# An antibody Fv against a U-box domain-containing protein

Target, a U-box domain-containing protein from Adineta steineri: MENFKSLTCPITLARFIEPVIGSDCHTYERSAIVEWLQKHQTSPMTCQLMSIDSLRPNLAIKNLIDEISEITKTHQNSIPTDITPQIISDRPPPIPPRQSSKSINLDFR

Starting Fv (numbered sequentially along each chain; H: is heavy, L: is light, and target residues have no prefix): VH: QITLKESGPTLVKPTQTLTLTCTVSGFSVEPATINWIRQPPGKALEWLGVITILSTPHYNAAFMSRLTITKDNSKNQVVLTMNNMDPVDTATYYCARLVLIDGGFGLAYWGQGTLVTVSS VL: DIQMTQSPSSLSASVGDRVTITCKASQDISTNLAWYQQKPGKAPKLLIYDASSRYTGVPDRFSGSGYGTDFTFTISSLQPEDIATYFCQQNDGGIMTFGQGTKLEIK

Backbone model:
């Protein structure tokens, strides 16, 4: 239901490959948030305490990414092309926008 | 009160190295994603590069051979270094903070800008 | 690199007119597009993010729309204080590109 904006990591600004959700209710690319938490024991969004152990796979976003990938490959089966990130409206229930009202710095890998 | 401020204004001679410092207040630079953008007089905005919360810089390919962006967390500063300056590099230089807003990204906070003049 | 092409490059309109500025990306950027207003001698100011969302404090006469490669910025009823240059900007993939700008004048 939510637009494709939920498919982009706020740290890397790249599309998720392995989305994880933190105890701060924000979703991150696993490798990026783990690197941050190895140096800081706080959410980069809220500055509240957060640990690597609190990270959980965001299966809703992962399933959506996988679904979009299958749709893209079905459309490309007759014309081989390099994989380009493509955005299609997701259909899983959106994560409530608890993470979106703050001015939070963004990261690139 | 969130603010960013570029050092300067600066006059440099051709071939010299420019160093600009963006000092931030109202937030810690460490969890901040800071961009550098320039604007030649009367011309378009030109993105130079960014330094992430992981202290990873990314550069515009047109400038990357001459650019270095670093972050000094103890001074709450981001530093731009640009080698081999030329008169065409005369511009107003801005630092700006990229933020996530409702799942979208925007440069919500800008410094006032600093004029860099490159002339013989 | 993703190129952003704005049109028109300049525009003159009367107070109360509906103003439309377009921005075209050289490749699909989904909704990863922002619009900025820059008044003479000032830093740019964020107006629209994520193609269509108004930033805090932005009057509702400003709006944006679009998806993929084609984007539109609209001022529904032009005011004297809207004299500025307007820029679109993409941020897909962590590299940012600005359009060349649209200078808006009031006749």
């Amino acid at each position: 239901m939510e637009n494709f904006k939920s498919l982009t990591c706020p740290i890397t600004l790249a599309r998720f490959i392995e989305p994880v959700i933190g105890s701060d209710c924000h979703t991150y690319e696993r490798s990026a948030i783990v690197e941050w938490l190895q140096k800081h024991q706080t959410s980069p969004m809220t500055c509240q305490l957060m640990s690597i152990d609190s990270l959980r796979p965001n299966l809703a976003i992962k399933n959506l990414i996988d679904e979009i990938s299958e749709i893209t490959k079905t459309h490309q089966n007759s014309i081989p092309t390099d994989i380009t990130p493509q955005i299609i409206s997701d259909r899983p229930p959106p994560i409530p926008p608890r993470q979106s009202s703050k001015s939070i710095n963004l990261d690139f890998r | 009160q969130i603010t960013l401020k570029e050092s300067g204004p600066t006059l440099v001679k051709p071939t010299q190295t420019l160093t600009l410092t963006c000092t931030v207040s109202g937030f810690s630079v460490e969890p901040a994603t800071i961009n550098w953008i320039r604007q030649p007089p009367g011309k378009a905005l030109e993105w130079l590069g960014v330094i992430t919360i992981l202290s990873t810089p990314h550069y515009n390919a047109a400038f990357m051979s001459r650019l270095t962006i670093t972050k000094d967390n103890s001074k709450n500063q981001v530093v731009l270094t640009m080698n081999n300056m030329d008169p065409v590099d005369t511009a107003t230089y801005y630092c700006a903070r990229l933020v996530l807003i409702d799942g979208g990204f925007g440069l919500a906070y800008w410094g006032q800008g600093t004029l860099v003049t490159v002339s013989s | 690199d993703i190129q952003m092409t704005q049109s028109p490059s300049s525009l003159s309109a009367s107070v109360g007119d509906r103003v439309t500025i377009t921005c075209k990306a050289s490749q699909d950027i989904s909704t990863n597009l922002a619009w900025y207003q820059q008044k003479p001698g000032k830093a740019p100011k964020l107006l629209i993010y994520d193609a269509s969302s108004r930033y805090t404090g932005v009057p509702d006469r400003f709006s944006g729309s679009g998806y993929g490669t084609d984007f539109t910025f609209t001022i529904s009823s032009l005011q004297p204080e809207d004299i500025a240059t307007y820029f679109c900007q993409q941020n897909d993939g962590g590299i940012m590109t600005f359009g060349q700008g649209t200078k808006l004048e009031i006749k």

All structures and binding effects described here are computed, not measured.

## CDR-H2 and CDR-H1

Q: H:Leu54 rests against Ile11, Ala32, Glu35 and Trp36 of the target. Would you expect H:L54K to loosen the binder's hold?

A: Yes, the predicted hold loosens greatly. The mutant cannot be placed reliably, perhaps because a charged side chain suits this largely nonpolar patch poorly. The starting sequence remains the working design.

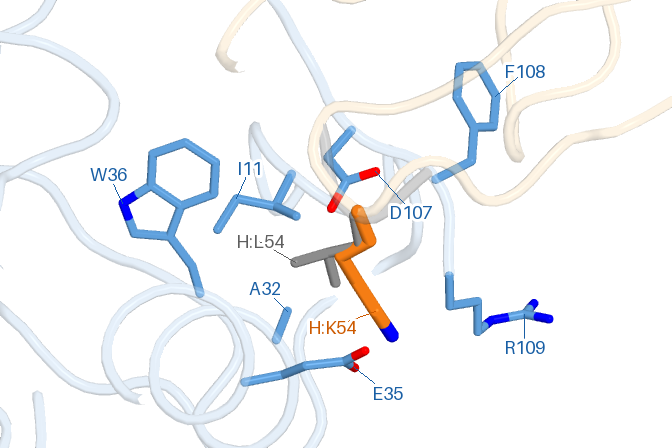
H:L54K laid onto the earlier pose by Ile11, Ala32, Glu35 and Trp36, with the old side chain gray, the new one orange and target residues blue. Throughout, dashed lines are the polar contacts of just the one model drawn; only those that persist from model to model count as bonds in the text.

Q: H:Thr33 only grazes Asn105. Could H:T33I cost the binder some of its grip?

A: No, the modelled grip tightens, and this mutant becomes the working design. H:Ile33 meets Leu13, and the binder resettles so that H:Pro31 reaches Pro44. The gain may owe as much to that repositioning as to isoleucine itself.

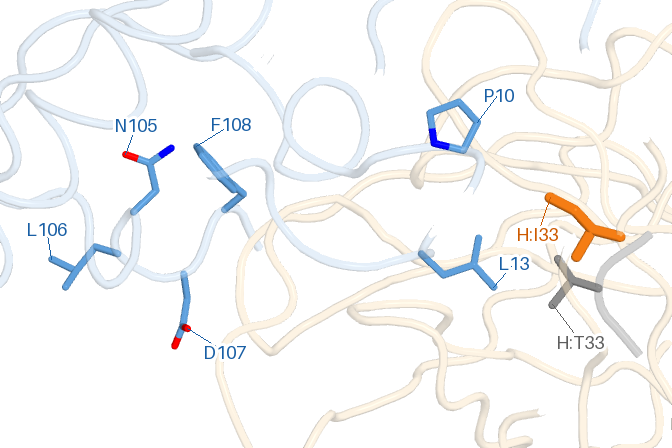
H:T33I with Pro10, Leu13 and Asn105.

## The light-chain loops and CDR-H3

Q: L:Ser30 brushes Phe4, L:Tyr55 has no lasting contact, and L:Gly94 shares a backbone hydrogen bond with Leu13. Do L:S30G, L:Y55H and L:G94P together make a better binder?

A: Yes, they are predicted to, and all three are carried forward. L:Pro94 lies against Leu13 and Ala14, while L:Gly93 takes over the backbone bond. L:Gly30 skims Arg15, and L:His55 stays free. Closer packing around Leu13 may help, but no single substitution can be credited.

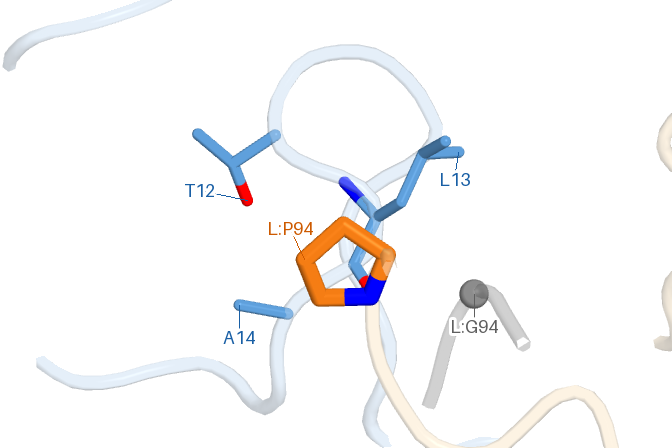
L:G94P with Thr12, Leu13 and Ala14.

Q: L:Thr31 has no regular partner on the target. Does L:T31S strengthen binding?

A: No, computed binding stays about the same, so threonine is kept. Serine finds no partner either, which suggests the lost methyl group matters little here.

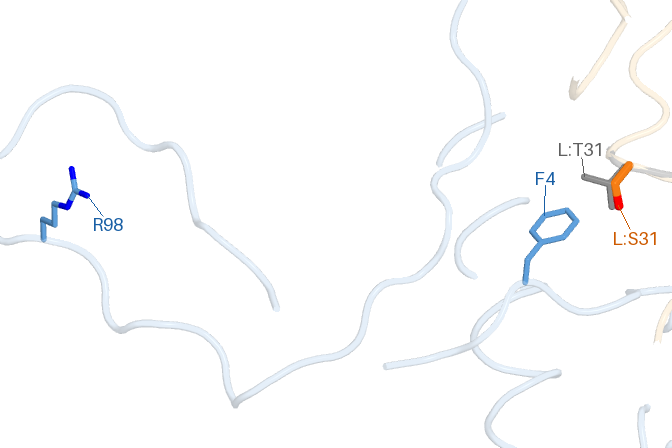
L:T31S with Phe4 and Arg98.

Q: H:Asp102 grazes Lys5, H:Phe105 covers Thr8, Pro10 and Leu13, and L:Gly93 bonds to the Leu13 backbone. Would you expect H:D102L, H:F105M and L:G93Y to loosen the hold?

A: Yes, the predicted hold is far looser, and the set is dropped. No dependable pose emerges, so contacts cannot show which substitution is responsible.

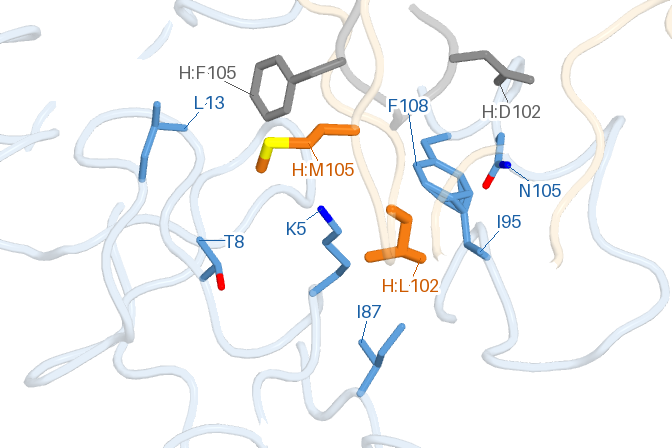
H:F105M and H:D102L with Lys5, Thr8 and Leu13.

## The patch around Trp36

Q: H:Leu54 spans Ile11 and the helix bearing Ala32, Glu35 and Trp36. Could H:L54I cost the binder some grip?

A: Yes, the modelled grip loosens sharply, and leucine stays. H:Ile54 keeps only Ile11. Isoleucine is just as greasy but branches nearer the backbone, so shape probably decides whether the helix is reached.

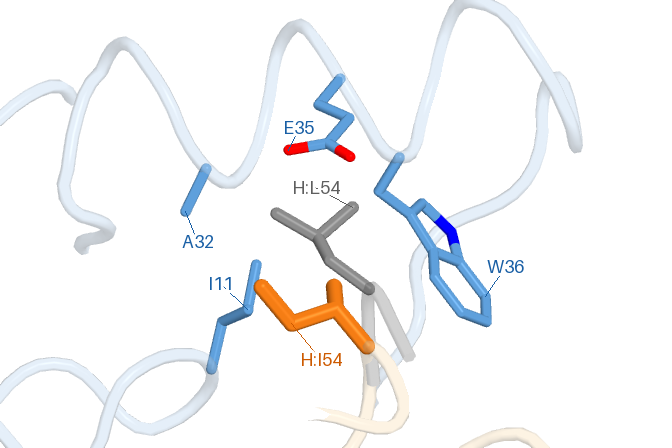
H:L54I with Ile11, Ala32, Glu35 and Trp36.

Q: H:Pro31 sits against Trp36 and Pro44. Does H:P31M make a better binder?

A: No, a worse one is predicted, so proline is retained. Methionine keeps both partners and adds Cys47, but H:Glu30 comes away from Trp36. The compact, rigid proline may hold its neighbour in position.

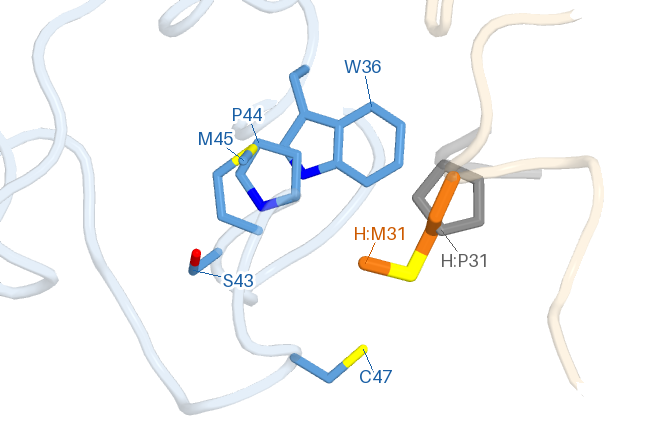
H:P31M with Trp36, Pro44 and Cys47.

## The Ser6 to Arg15 loop and the neighbouring helix

Q: L:Gly30 makes glancing contact with Arg15. Does restoring serine, L:G30S, strengthen binding?

A: No, predicted binding is about the same, and the working design stands. Serine only brushes Lys5 and Arg15, and glycine here seems unnecessary for the earlier light-chain gain.

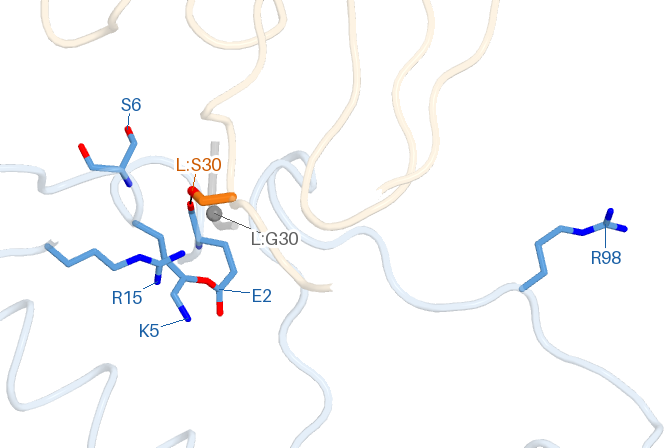
L:G30S with Lys5 and Arg15.

Q: L:Pro94 leans on Leu13 and Ala14. Would you expect L:P94I to loosen the hold?

A: No, the computed hold is essentially unchanged, and proline stays. Isoleucine gives up Ala14 but still touches Leu13 and reclaims the backbone bond from L:Gly93. The two arrangements appear roughly equivalent.

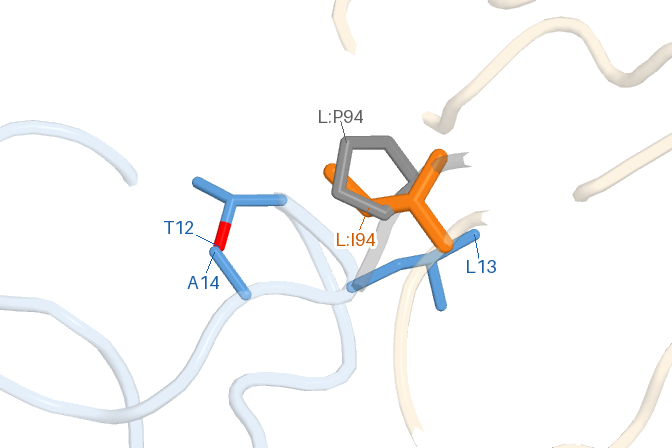
L:P94I with Thr12, Leu13 and Ala14.

Q: H:Gly104 and L:Ser53 lack consistent contacts, while L:Gly30 skims Arg15. Could H:G104M, L:G30D and L:S53T cost some grip?

A: No, the predicted grip stays much as before, and none is adopted. H:Met104 reaches Ser6, L:Asp30 still only skims Arg15, and L:Thr53 remains free. An opposite charge near arginine apparently does not guarantee a salt bridge.

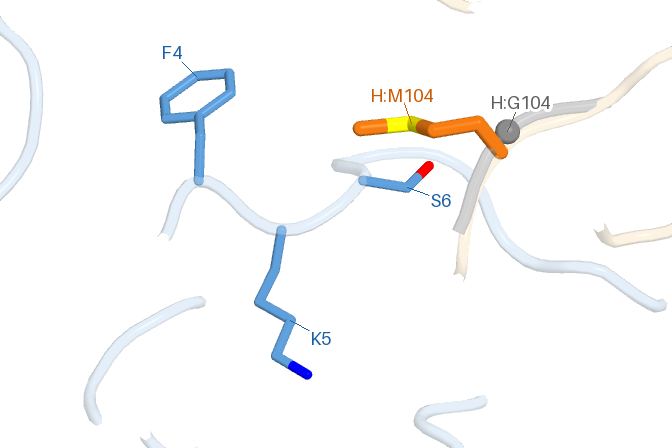
H:G104M with Phe4, Lys5 and Ser6.

Q: H:Leu54 nestles among Ile11, Ala32, Glu35 and Trp36. Does H:L54H make a better binder?

A: No, a far worse one by prediction, and it is discarded. There is no trustworthy pose to inspect, but a flat, polar ring is probably a poor substitute for leucine's branched hydrocarbon tip.

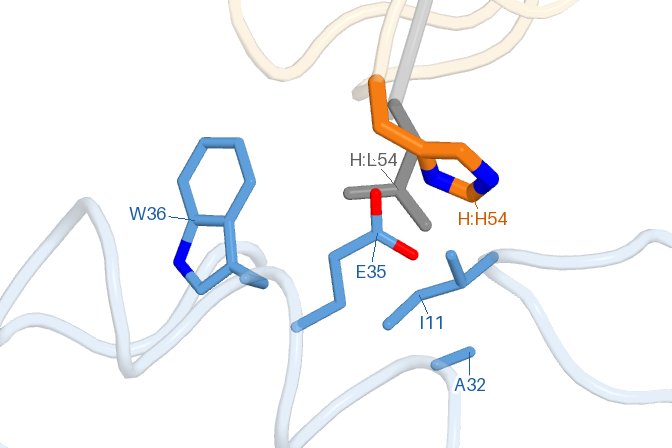
H:L54H laid onto the earlier pose, with Ile11, Ala32, Glu35 and Trp36.

## CDR-H3 over Pro10

Q: H:Ser55 has no stable contact, H:His58 grazes Thr12, and H:Phe105 covers Thr8, Pro10 and Leu13. Do H:S55G, H:H58Y and H:F105W strengthen binding?

A: No, modelled binding stays about level, so the working design is unchanged. H:Gly55 remains free, H:Tyr58 hydrogen-bonds to the Thr12 backbone, and H:Trp105 keeps Pro10 and Leu13. The L:Asp92 salt bridge moves from Arg15 to Arg91, which also bonds to L:Asp28, while H:Ile53 loses Pro44 and L:Gly93 loses Leu13. Gains and losses may cancel.

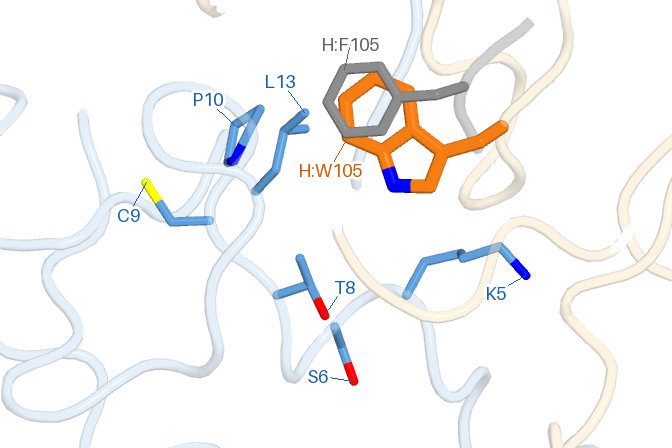
H:F105W with Thr8, Pro10 and Leu13.

Q: H:Gly103 shares a backbone hydrogen bond with Ser6, H:Gly104 is unengaged, and H:Phe105 has its usual partners. Would you expect H:G103R, H:G104Y and H:F105M to loosen the hold?

A: No, the predicted hold is about the same, and the mutant is set aside. H:Arg103 brushes Ser6 and Ile61, H:Tyr104 rests on Ser6, and H:Met105 keeps only Pro10. The tyrosine may offset what is lost.

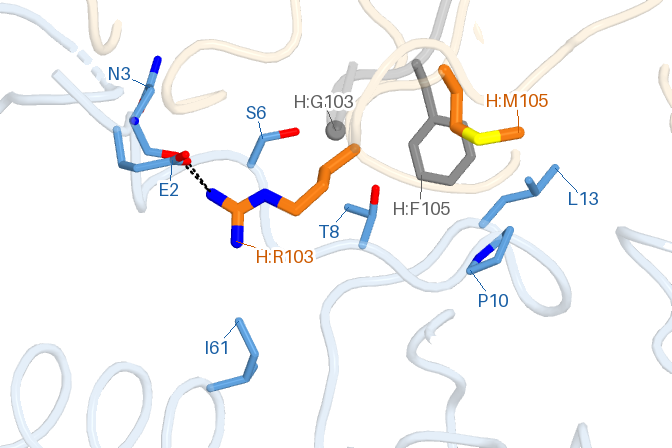
H:F105M and H:G103R with Ser6, Pro10 and Ile61.

Q: Could H:F105V alone, removing the ring that lies across Thr8, Pro10 and Leu13, cost some grip?

A: Yes, the computed grip loosens, and phenylalanine stays. Valine scarcely reaches Thr8. Although L:Asp50 gains Lys5, H:Glu30 loses Trp36 and His40. Valine is probably too short for this surface, letting the whole binder shift.

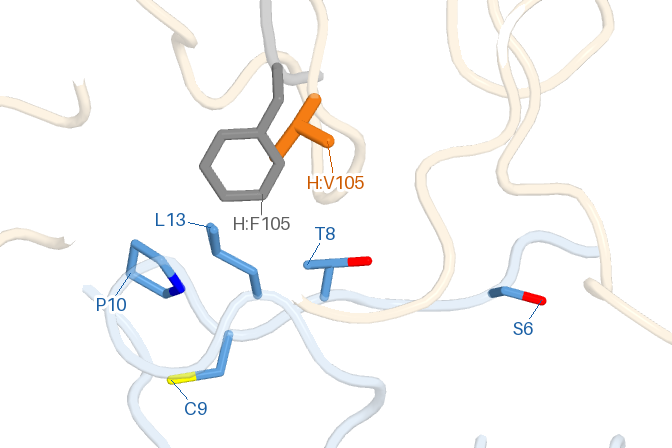
H:F105V with Thr8, Pro10 and Leu13.

Q: H:Phe105 covers that same surface, L:Gly30 skims Arg15, and L:Asn32 hydrogen-bonds to Ser6. Do H:F105N, L:G30S and L:N32D make a better binder?

A: No, the prediction is far worse, and they are dropped. H:Asn105 holds nothing steadily, while L:Ser30 and L:Asp32 merely graze Arg91 and Lys102, respectively. L:Asp50 gains Lys5, but H:Pro31 loses Pro44 and L:Gly93 its Leu13 bond. Since L:G30S alone is neutral, one or both of the other substitutions are the likely cause.

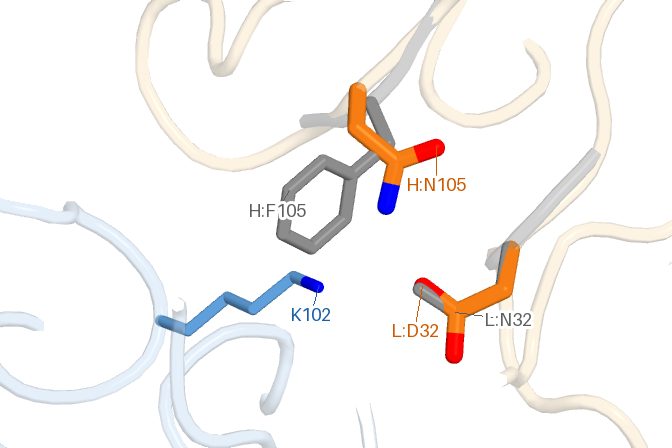
H:F105N and L:N32D with Lys102, the old binder laid onto the new pose.

## CDR-L1 and the heavy-chain loops

Q: L:Ile29 lightly touches Arg15. Does L:I29V strengthen binding?

A: No, predicted binding stays about the same, and isoleucine is kept. Valine makes the same faint contact, so the extra carbon seems unimportant.

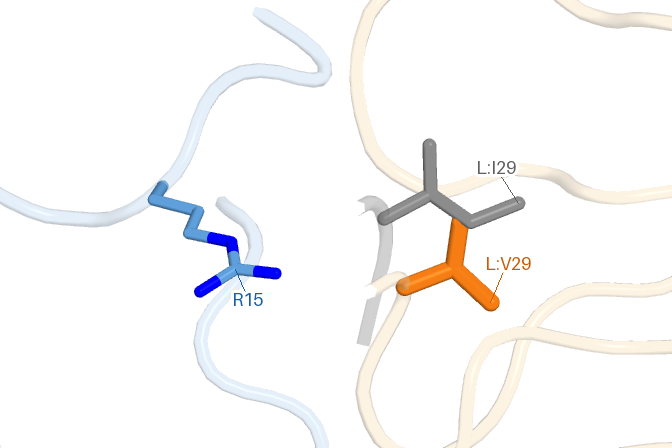
L:I29V with Arg15.

Q: H:Leu54 still contacts Ile11, Ala32, Glu35 and Trp36. Would you expect H:L54K to loosen the hold of the present working design?

A: Yes, the modelled hold loosens greatly here too, and leucine remains. Lysine touches Ile11 and forms a salt bridge with Glu35, but that apparently cannot repay the lost packing against the helix.

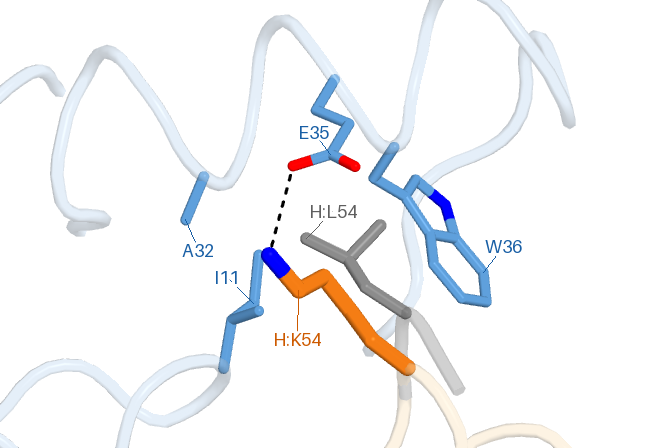
H:L54K with Ile11, Ala32, Glu35 and Trp36.

Q: H:Ile33 lies against Leu13. Could the reversal H:I33T cost some grip?

A: No, the predicted grip tightens, and this becomes the working design. Threonine now reaches Leu13 too. The contacts do not explain its advantage, though the intervening light-chain substitutions may have changed what suits this position.

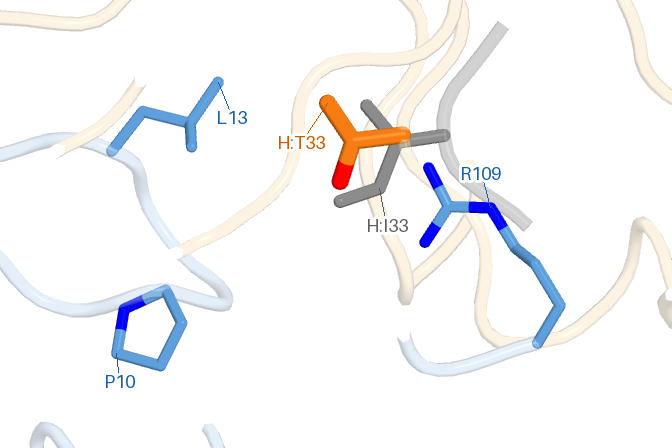
H:I33T with Pro10, Leu13 and Arg109.

## The whole interface

The best design overall differs from the start by L:S30G, L:Y55H and L:G94P, and is predicted to bind far better: VH: QITLKESGPTLVKPTQTLTLTCTVSGFSVEPATINWIRQPPGKALEWLGVITILSTPHYNAAFMSRLTITKDNSKNQVVLTMNNMDPVDTATYYCARLVLIDGGFGLAYWGQGTLVTVSS VL: DIQMTQSPSSLSASVGDRVTITCKASQDIGTNLAWYQQKPGKAPKLLIYDASSRHTGVPDRFSGSGYGTDFTFTISSLQPEDIATYFCQQNDGPIMTFGQGTKLEIK

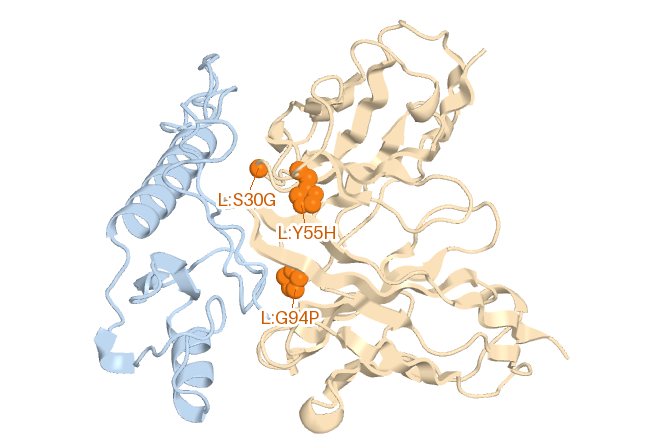
The final complex, with the target pale blue, the binder pale orange and side chains that differ from the start as orange spheres.

The predictions favor well-fitted nonpolar contact on two target surfaces. Around Ile11, Trp36 and Pro44, they favor leucine at H:54 and proline at H:31, flanked by H:Ile53 and by H:Glu30, which hydrogen-bonds to His40. Over Thr8 and Pro10, they favor a large nonpolar side chain at H:105: phenylalanine serves, while tryptophan and methionine are tolerated in certain combinations.

On that second surface, Leu13 is enclosed by H:Thr33, H:Val50, H:Thr52, H:Leu98 and L:Pro94, and the preferred residue at H:33 appears to depend on its surroundings. Backbone bonds from H:Gly103 to Ser6 and from L:Gly93 to Leu13, plus the L:Asp92 salt bridge to Arg15, add polar support.

The predictions argue against charged, polar or differently branched replacements at H:54, methionine at H:31 and short side chains at H:105. Conservative substitutions from L:29 to L:31 make little computed difference.